Mutational analysis of a nanobody against a Photobacterium fimbrial-type adhesion domain

The target was a fimbrial-type adhesion domain-containing protein from Photobacterium.

Target sequence: MTLVNEIKKTSINITGNVIDNSCEVVPNNIDVNLFNNPLKQLSYKGAVTANVLFSINLIHCGDSVKAIKVVYKGEEDNIDKNLLAINKVPGSTEGVAIQLLNSNKIQKPINQLMNNTQWIPLHPGSNVINYYARLKATTNKVIYGHVRSQAIFNIEYL

Starting nanobody, numbered sequentially rather than by an antibody scheme: QVQLQESGGGLVQAGGSLRLSCAVSGITVSTNDLYWYRQAPGKQRELVAIIFNSGYTVYADSAKGRFTISRDNTKNTVYLQMDNLKPEDTAVYYCNAFKGPDEYWGQGTQVTVSS

This is the structural model for those sequences.
Amino acid sequence: MTLVNEIKKTSINITGNVIDNSCEVVPNNIDVNLFNNPLKQLSYKGAVTANVLFSINLIHCGDSVKAIKVVYKGEEDNIDKNLLAINKVPGSTEGVAIQLLNSNKIQKPINQLMNNTQWIPLHPGSNVINYYARLKATTNKVIYGHVRSQAIFNIEYL
Amino acid sequence: QVQLQESGGGLVQAGGSLRLSCAVSGITVSTNDLYWYRQAPGKQRELVAIIFNSGYTVYADSAKGRFTISRDNTKNTVYLQMDNLKPEDTAVYYCNAFKGPDEYWGQGTQVTVSS
Repeated sequence: MTLVNEIKKTSINITGNVIDNSCEVVPNNIDVNLFNNPLKQLSYKGAVTANVLFSINLIHCGDSVKAIKVVYKGEEDNIDKNLLAINKVPGSTEGVAIQLLNSNKIQKPINQLMNNTQWIPLHPGSNVINYYARLKATTNKVIYGHVRSQAIFNIEYL
Repeated sequence: QVQLQESGGGLVQAGGSLRLSCAVSGITVSTNDLYWYRQAPGKQRELVAIIFNSGYTVYADSAKGRFTISRDNTKNTVYLQMDNLKPEDTAVYYCNAFKGPDEYWGQGTQVTVSS
């Protein structure tokens, strides 16, 4: 039994919803482990944990491929609607949500409209699109527990 | 604040050329991605060209080979050179950019291509 004030069992399952096969998306099911985080790291509203890299891999992109847009869909946090909500089950942490970041570490809002989304360049062959996830305190008093959540990414090809 | 101001539109005969300009303030064209879109009457706004901050350029199929996006870092301006214009290129052309998560649009400039 661990009695340390930590957020534990932190993971996000991210699945891909791809309709156009200009490239192959691999993997289309990503598990992101946010690790254990001491509660003191989230001691005030807006406090964040370390960035955790995850990637969408596009392979076998043909010569005509140009660019894509990526959006993440999921349940919005009630306090900060840009953040991905965590599942509300017994033993879940409170006062925390998941912040997604693009490759430049700029916030990637959940449920962003495709029209409001920047294009990402693609080249023929293989492309890796990097993202980060982290926990973000939505209140000044985070209650320790575990974190589970899920999101779907959607891709629009140019 | 970010401001985008298009100019250079007008009436031109098919086969002619126009050069659109987008004067940019509030962000630097050499370190940001810049876009040209267009919207014809009754149609959805569509991408025409991108210049990424790296200098890499991408064109929609309808523009490839005829249009060239470029930038002048000293004037903080983005251009769209349009050659061999066709009546189907008739549209309002918009400059577009982001500053962080926020998206900005110019007011547009009308391009009309007569047959």

All structures and effects on binding were predicted computationally rather than measured.

(1) The mutant I50L/Y59F came out far behind the starting nanobody in the prediction. In the binder's CDR2, I50 had rested against target W119, and the backbone of Y59 had hydrogen-bonded to target K66. The mutant could not be placed reliably on the target, so no new contacts explained the loss. Leucine's different branching may have fitted the tryptophan poorly, but removal of the tyrosine hydroxyl could also have mattered. The starting nanobody remained the parent sequence.

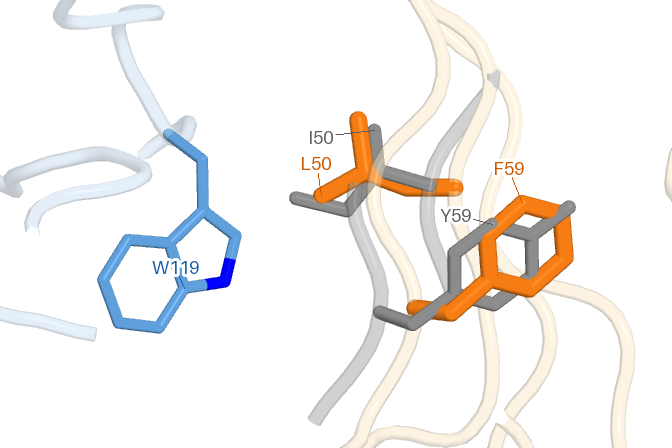
I50L/Y59F is shown with target W119, with old side chains in gray, new ones in orange and the target in blue. Each close-up shows one of several predicted models, with close polar atoms joined by dashes; a bond that most other predictions lack is treated as absent in the text.

(2) Y56K/E103Q was strongly favored by the calculation and became the parent sequence. In CDR2, Y56 had lain against target P121 and H123, whereas K56 formed a hydrogen bond to the backbone of target L122. In CDR3, E103 had only grazed target N115 and N116, whereas Q103 hydrogen-bonded to the N115 backbone and to N116, against which it also packed. Lysine offers a flexible hydrogen-bond donor, and glutamine supplies a donor that glutamate lacks. Both plausibly suited these target loops, although their contributions were not separated.

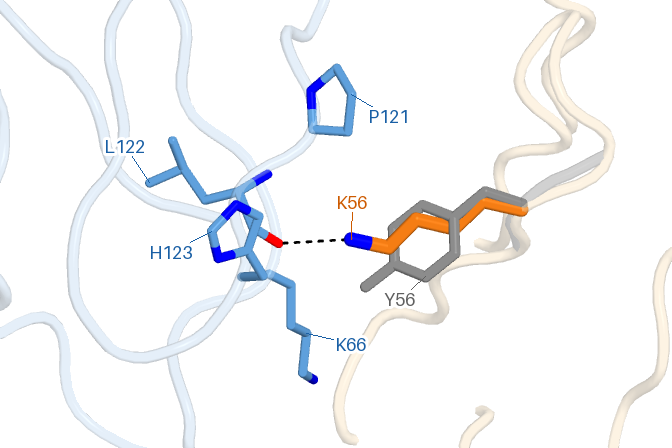
Y56K is shown with target K66, P121, L122 and H123.

(3) T28L/P101Y was expected to enhance affinity, and both mutations were carried forward. Position 28, in CDR1, made no persistent target contact with either side chain. In CDR3, P101 had scarcely reached target I106 and Q107, but Y101 packed against target Q107 and P109 and hydrogen-bonded to N82 and Q107. A ring tipped with a hydroxyl seemed well matched to this partly polar patch, though an indirect contribution from T28L could not be excluded.

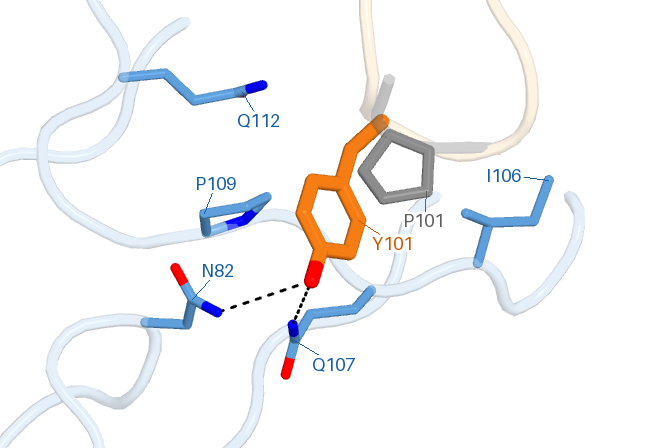
P101Y is shown with target N82, I106, Q107, P109 and Q112.

(4) For Y35N/F52Y, predicted binding was much weaker than for the parent sequence, which was kept. Shortening Y35 in CDR1 removed its contact with target W119. In CDR2, F52 had covered target W119, I120 and P121; Y52 gained a hydrogen bond to the W119 backbone but lost I120. Nearby, binder K56 traded its bond to target L122 for packing against P121, and binder V58 and Y59 lost their contacts with target K66. This suggested that CDR2 had settled differently, through either mutation or both.

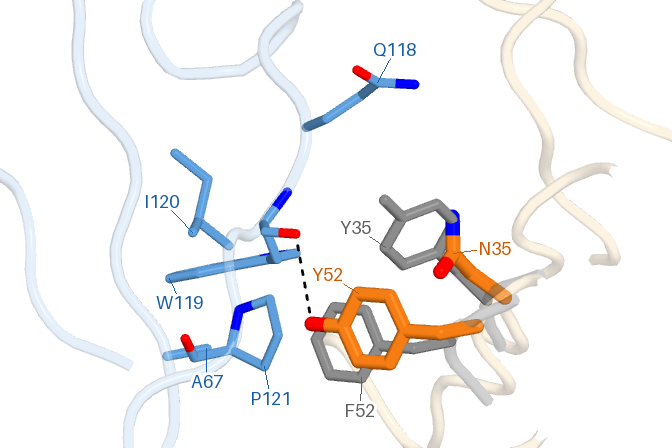
Y35N/F52Y is shown with target A67 and Q118 to P121.

(5) Y35L/D102L was a better predicted binder and replaced the parent sequence. Binder L35 only brushed target W119, against which Y35 had packed, and position 102 in CDR3 had no lasting target contact before or after. Binder Y101 also lost its hydrogen bond to target Q107. The contacts therefore did not explain the gain, although they showed that an aromatic ring at position 35 was dispensable in this background.

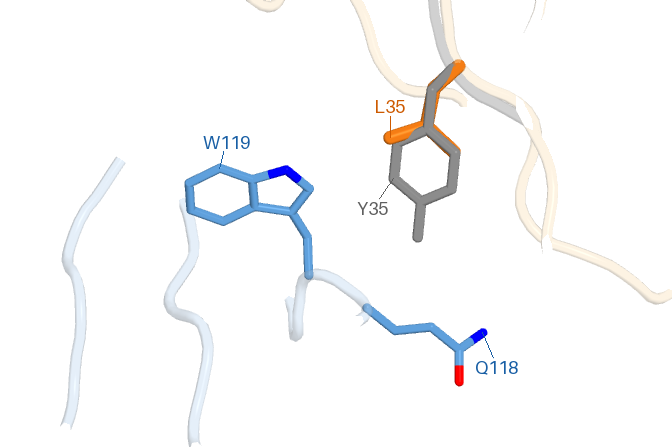
Y35L is shown with target Q118 and W119.

(6) F52Y/K56Y was strongly disfavored by the calculation and was not retained. Binder Y52 again bonded to the backbone of target W119 while losing contact with I120. Restoring tyrosine at binder position 56 replaced the hydrogen bond to target L122 with packing against P121. The bond gained at position 52 apparently could not make up for the interactions surrendered at the two sites.

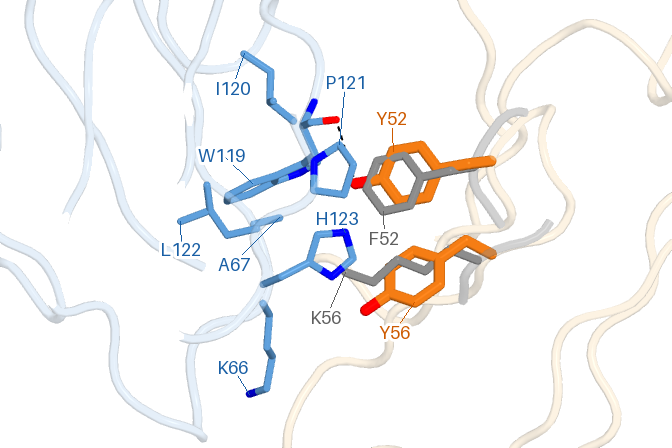
F52Y/K56Y is shown with target K66, A67 and W119 to H123.

(7) D33M/Y59Q was expected to reduce affinity greatly, leaving the parent sequence unchanged. D33, in CDR1, had made only marginal contact with target Q118 and W119, and binder Y59 had bonded to target K66 through its own backbone. No dependable arrangement of the mutant complex emerged. Since neither original side chain had engaged the target closely, the contacts left the loss unexplained.

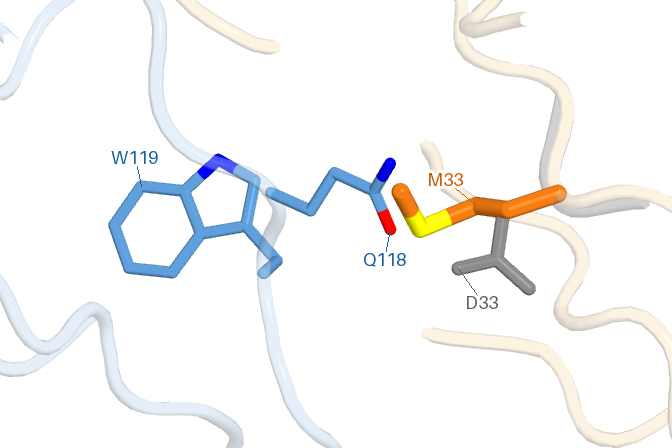
D33M is shown with target Q118 and W119.

(8) F52Y/Y101N fell far behind the parent sequence in the prediction and was set aside. The nanobody adopted a different pose, in which its Y52 lay against target K66 and P121 and bonded to the K66 backbone. Binder N101 left the tyrosine's site at target N82, Q107 and P109, instead hydrogen-bonding to S103 and the backbones of V128 and N130. These new polar contacts evidently did not compensate for losing the original arrangement.

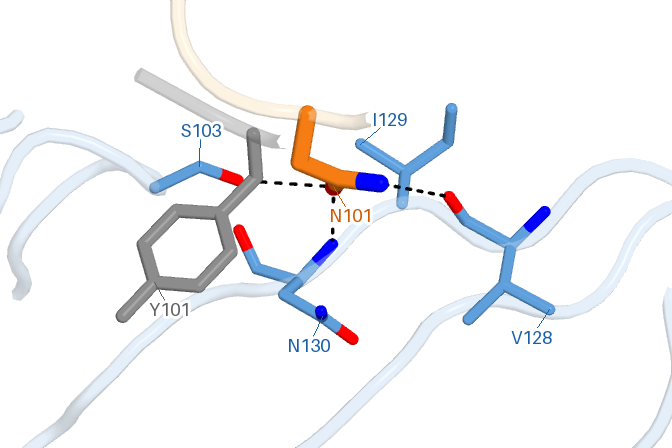
Y101N is shown with target S103, V128, I129 and N130, with the old binder superimposed on the new pose.

(9) F98W/Y101D was a much poorer predicted binder than the parent sequence and was discarded. In CDR3, F98 had rested along target N116, T117 and Q118. The mutant docked differently, with its W98 against target I120 and P121 and its D101 bonded to target S103 and N130. Both CDR3 positions had thus left their former sites, perhaps because the indole was too bulky or because aspartate could not reproduce the tyrosine's packing.

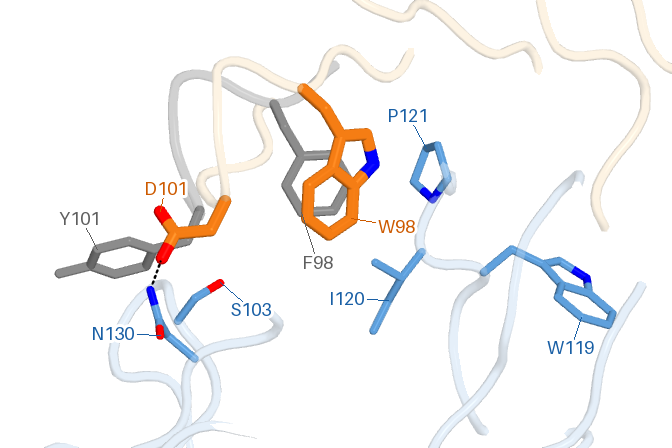
F98W/Y101D is shown with target S103, W119, I120, P121 and N130, with the old binder superimposed on the new pose.

(10) With Y101G/L102I, predicted binding was far weaker, and the parent sequence stood. Lacking a side chain, binder G101 lost the bond to target N82 and the packing against Q107 and P109, and merely skimmed I106 and Q112. Binder Q103 no longer packed against target N116, although binder V58 gained contact with target L158. As position 102 still made no steady contact, removal of the tyrosine, perhaps with added loop flexibility, was the likelier cause.

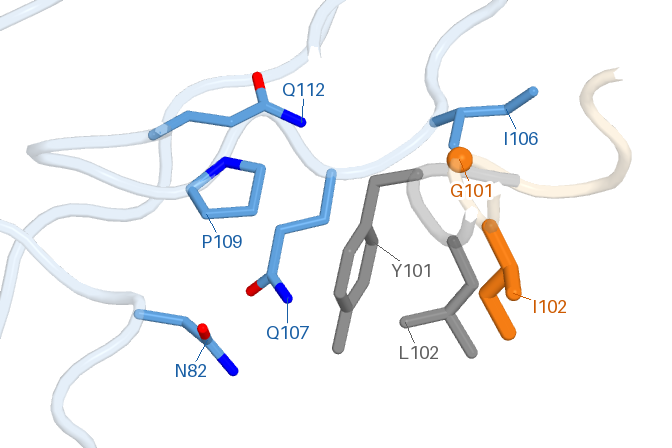
Y101G/L102I is shown with target N82, I106, Q107, P109 and Q112.

(11) Y59R/Y101D was heavily disfavored by the calculation and was not adopted. In an altered pose, binder R59 lacked the backbone bond that Y59 had made to target K66, and binder D101 again lay against target S103 and N130. A short polar residue at position 101 had now accompanied this relocation alongside different partner mutations, suggesting that Y101 helped to orient the nanobody.

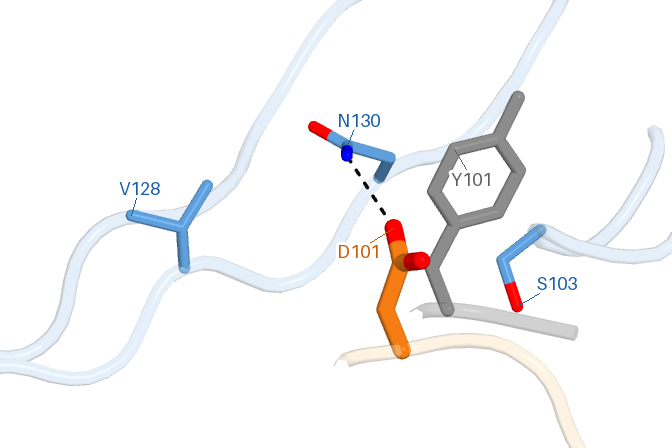
Y101D is shown with target S103, V128 and N130, with the old binder superimposed on the new pose.

(12) L35K/G100Y came out far behind in the prediction, so the parent sequence was kept. In CDR3, Y100 packed against target I106, which G100 had hardly reached. Binder K35, like L35, only grazed target W119, but framework residue L47 lost its contact with that tryptophan. A charge beside this hydrophobic cluster may have been costly, or CDR3 may have needed the conformational freedom of glycine.

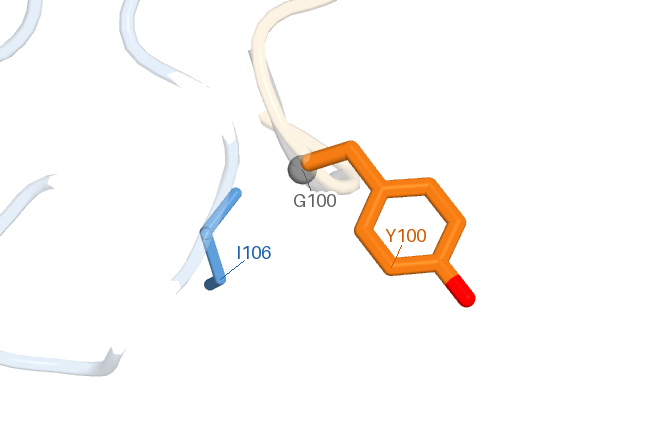
G100Y is shown with target I106.

(13) F52W/V58D was expected to reduce affinity and was not carried forward. Binder W52 preserved the packing against target W119, I120 and P121 and added A67. Binder D58 lay against target K66, as valine had, without forming a salt bridge despite their opposite charges. Meanwhile, the hydrogen bonds from binder K56 to target L122 and from binder Y101 to target N82 disappeared, which may have outweighed the larger ring's extra contact.

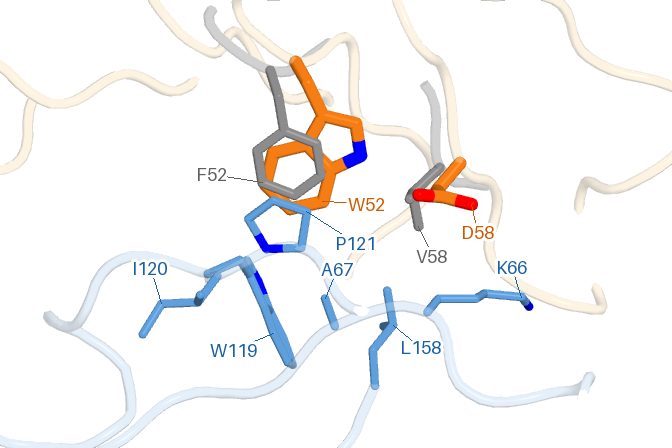
F52W/V58D is shown with target K66, A67, W119, I120, P121 and L158.

(14) F52I/K56Y gave a far poorer predicted binder, and the parent sequence was retained. Binder I52 reached target P121 but no longer W119 or I120. Binder Y56 and V58 also packed against P121, while the bonds to target L122 and from binder Y59 to target K66 were lost. A short, branched side chain probably could not span the surface covered by phenylalanine, although K56Y may have shared responsibility.

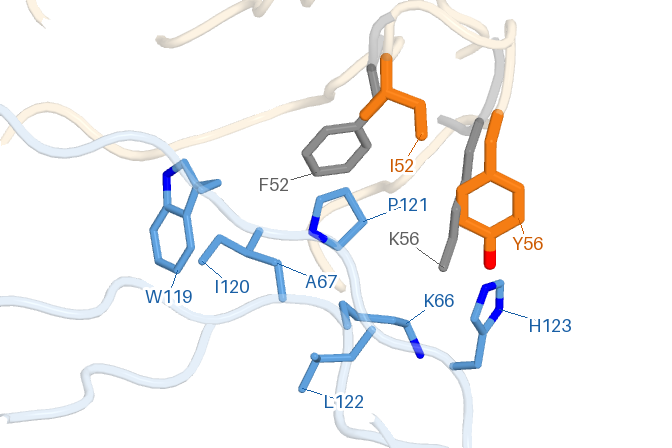
F52I/K56Y is shown with target K66, A67 and W119 to H123.

(15) For F52R/K56Y, predicted binding was much weaker, and neither mutation was kept. The calculation found no convincing placement for the mutant, so its contacts could not be assigned. Arginine would have brought a charge to the largely nonpolar surface of target W119, I120 and P121, while K56Y removed the lysine that had bonded to target L122. Either could have contributed.

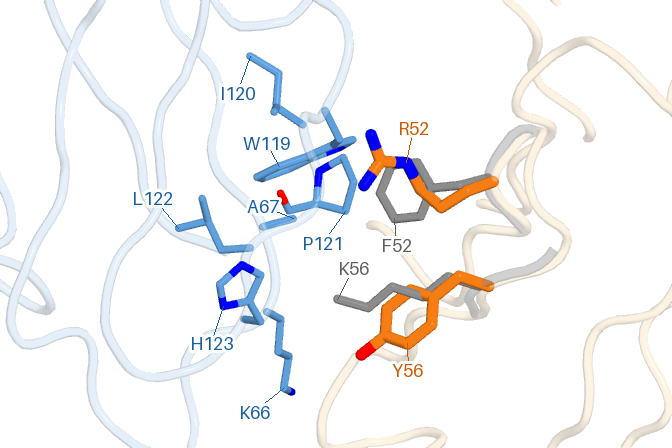
F52R/K56Y is shown with target K66, A67 and W119 to H123, with the mutant superimposed on the parent pose.

(16) F52M/Y101K was strongly disfavored by the calculation relative to the parent sequence, which remained in place. The mutations removed the binder's aromatic rings from two separate target patches, W119 to P121 and the site formed by N82, Q107 and P109. Flexible methionine and lysine may have been poor substitutes for flat, rigid rings, but the modelled complex was too uncertain to reveal new contacts.

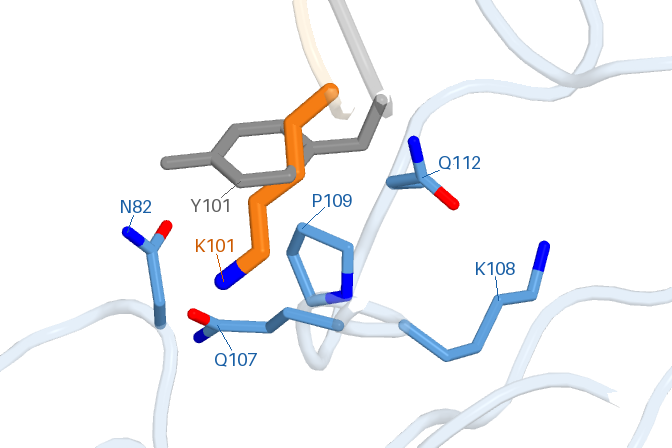
Y101K is shown with target N82, Q107, K108, P109 and Q112, with the mutant superimposed on the parent pose.

(17) V58Y/G100S was expected to reduce affinity sharply and was rejected. Binder Y58 kept contact with target K66 and added L158, while binder S100, like glycine, only skimmed target I106 and Q118. However, binder Y37 and L47 lost their interactions with target W119, and binder F52 lost target I120. The added bulk at position 58, or the loss of glycine at 100, may have unsettled the fit around the tryptophan.

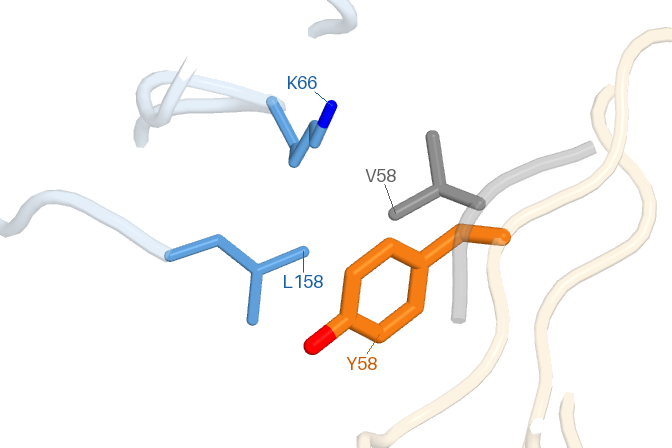
V58Y is shown with target K66 and L158.

The best design overall was mutant 5, which carried T28L/Y35L/Y56K/P101Y/D102L/E103Q. It came out far ahead of the starting nanobody in the prediction, and its interface was modelled with confidence.

Final sequence: QVQLQESGGGLVQAGGSLRLSCAVSGILVSTNDLLWYRQAPGKQRELVAIIFNSGKTVYADSAKGRFTISRDNTKNTVYLQMDNLKPEDTAVYYCNAFKGYLQYWGQGTQVTVSS

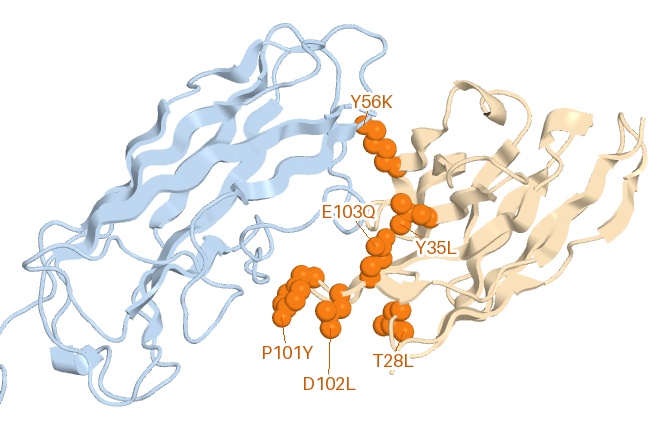
The whole final complex is shown with the target in pale blue, the binder in pale orange and the side chains that differ from the start as orange spheres.

Taken together, the predictions favored a binder that surrounded target W119, with a hydrogen bond from Y37, aliphatic packing from L47 and I50, and a phenylalanine at position 52 extending across target I120 and P121. Beside this cluster, target K66 was held by binder V58, the Y59 backbone and a salt bridge from D61. In CDR3, the favored design placed F98 along target N116 to Q118, and Y101 where it could both pack against target Q107 and P109 and bond to N82. The hydrogen-bond donors K56 and Q103, favored as a pair, engaged the target backbone at L122 and N115. The binder's leucines at 28, 35 and 102 had no clear contact role.

The calculation disfavored every mutant that replaced binder F52, V58, Y59, G100 or Y101, although paired mutations left the individual costs uncertain. The changes to avoid appeared to be those that loosened the packing around target W119, removed the ring at binder position 101, or gained a local contact at the expense of established ones.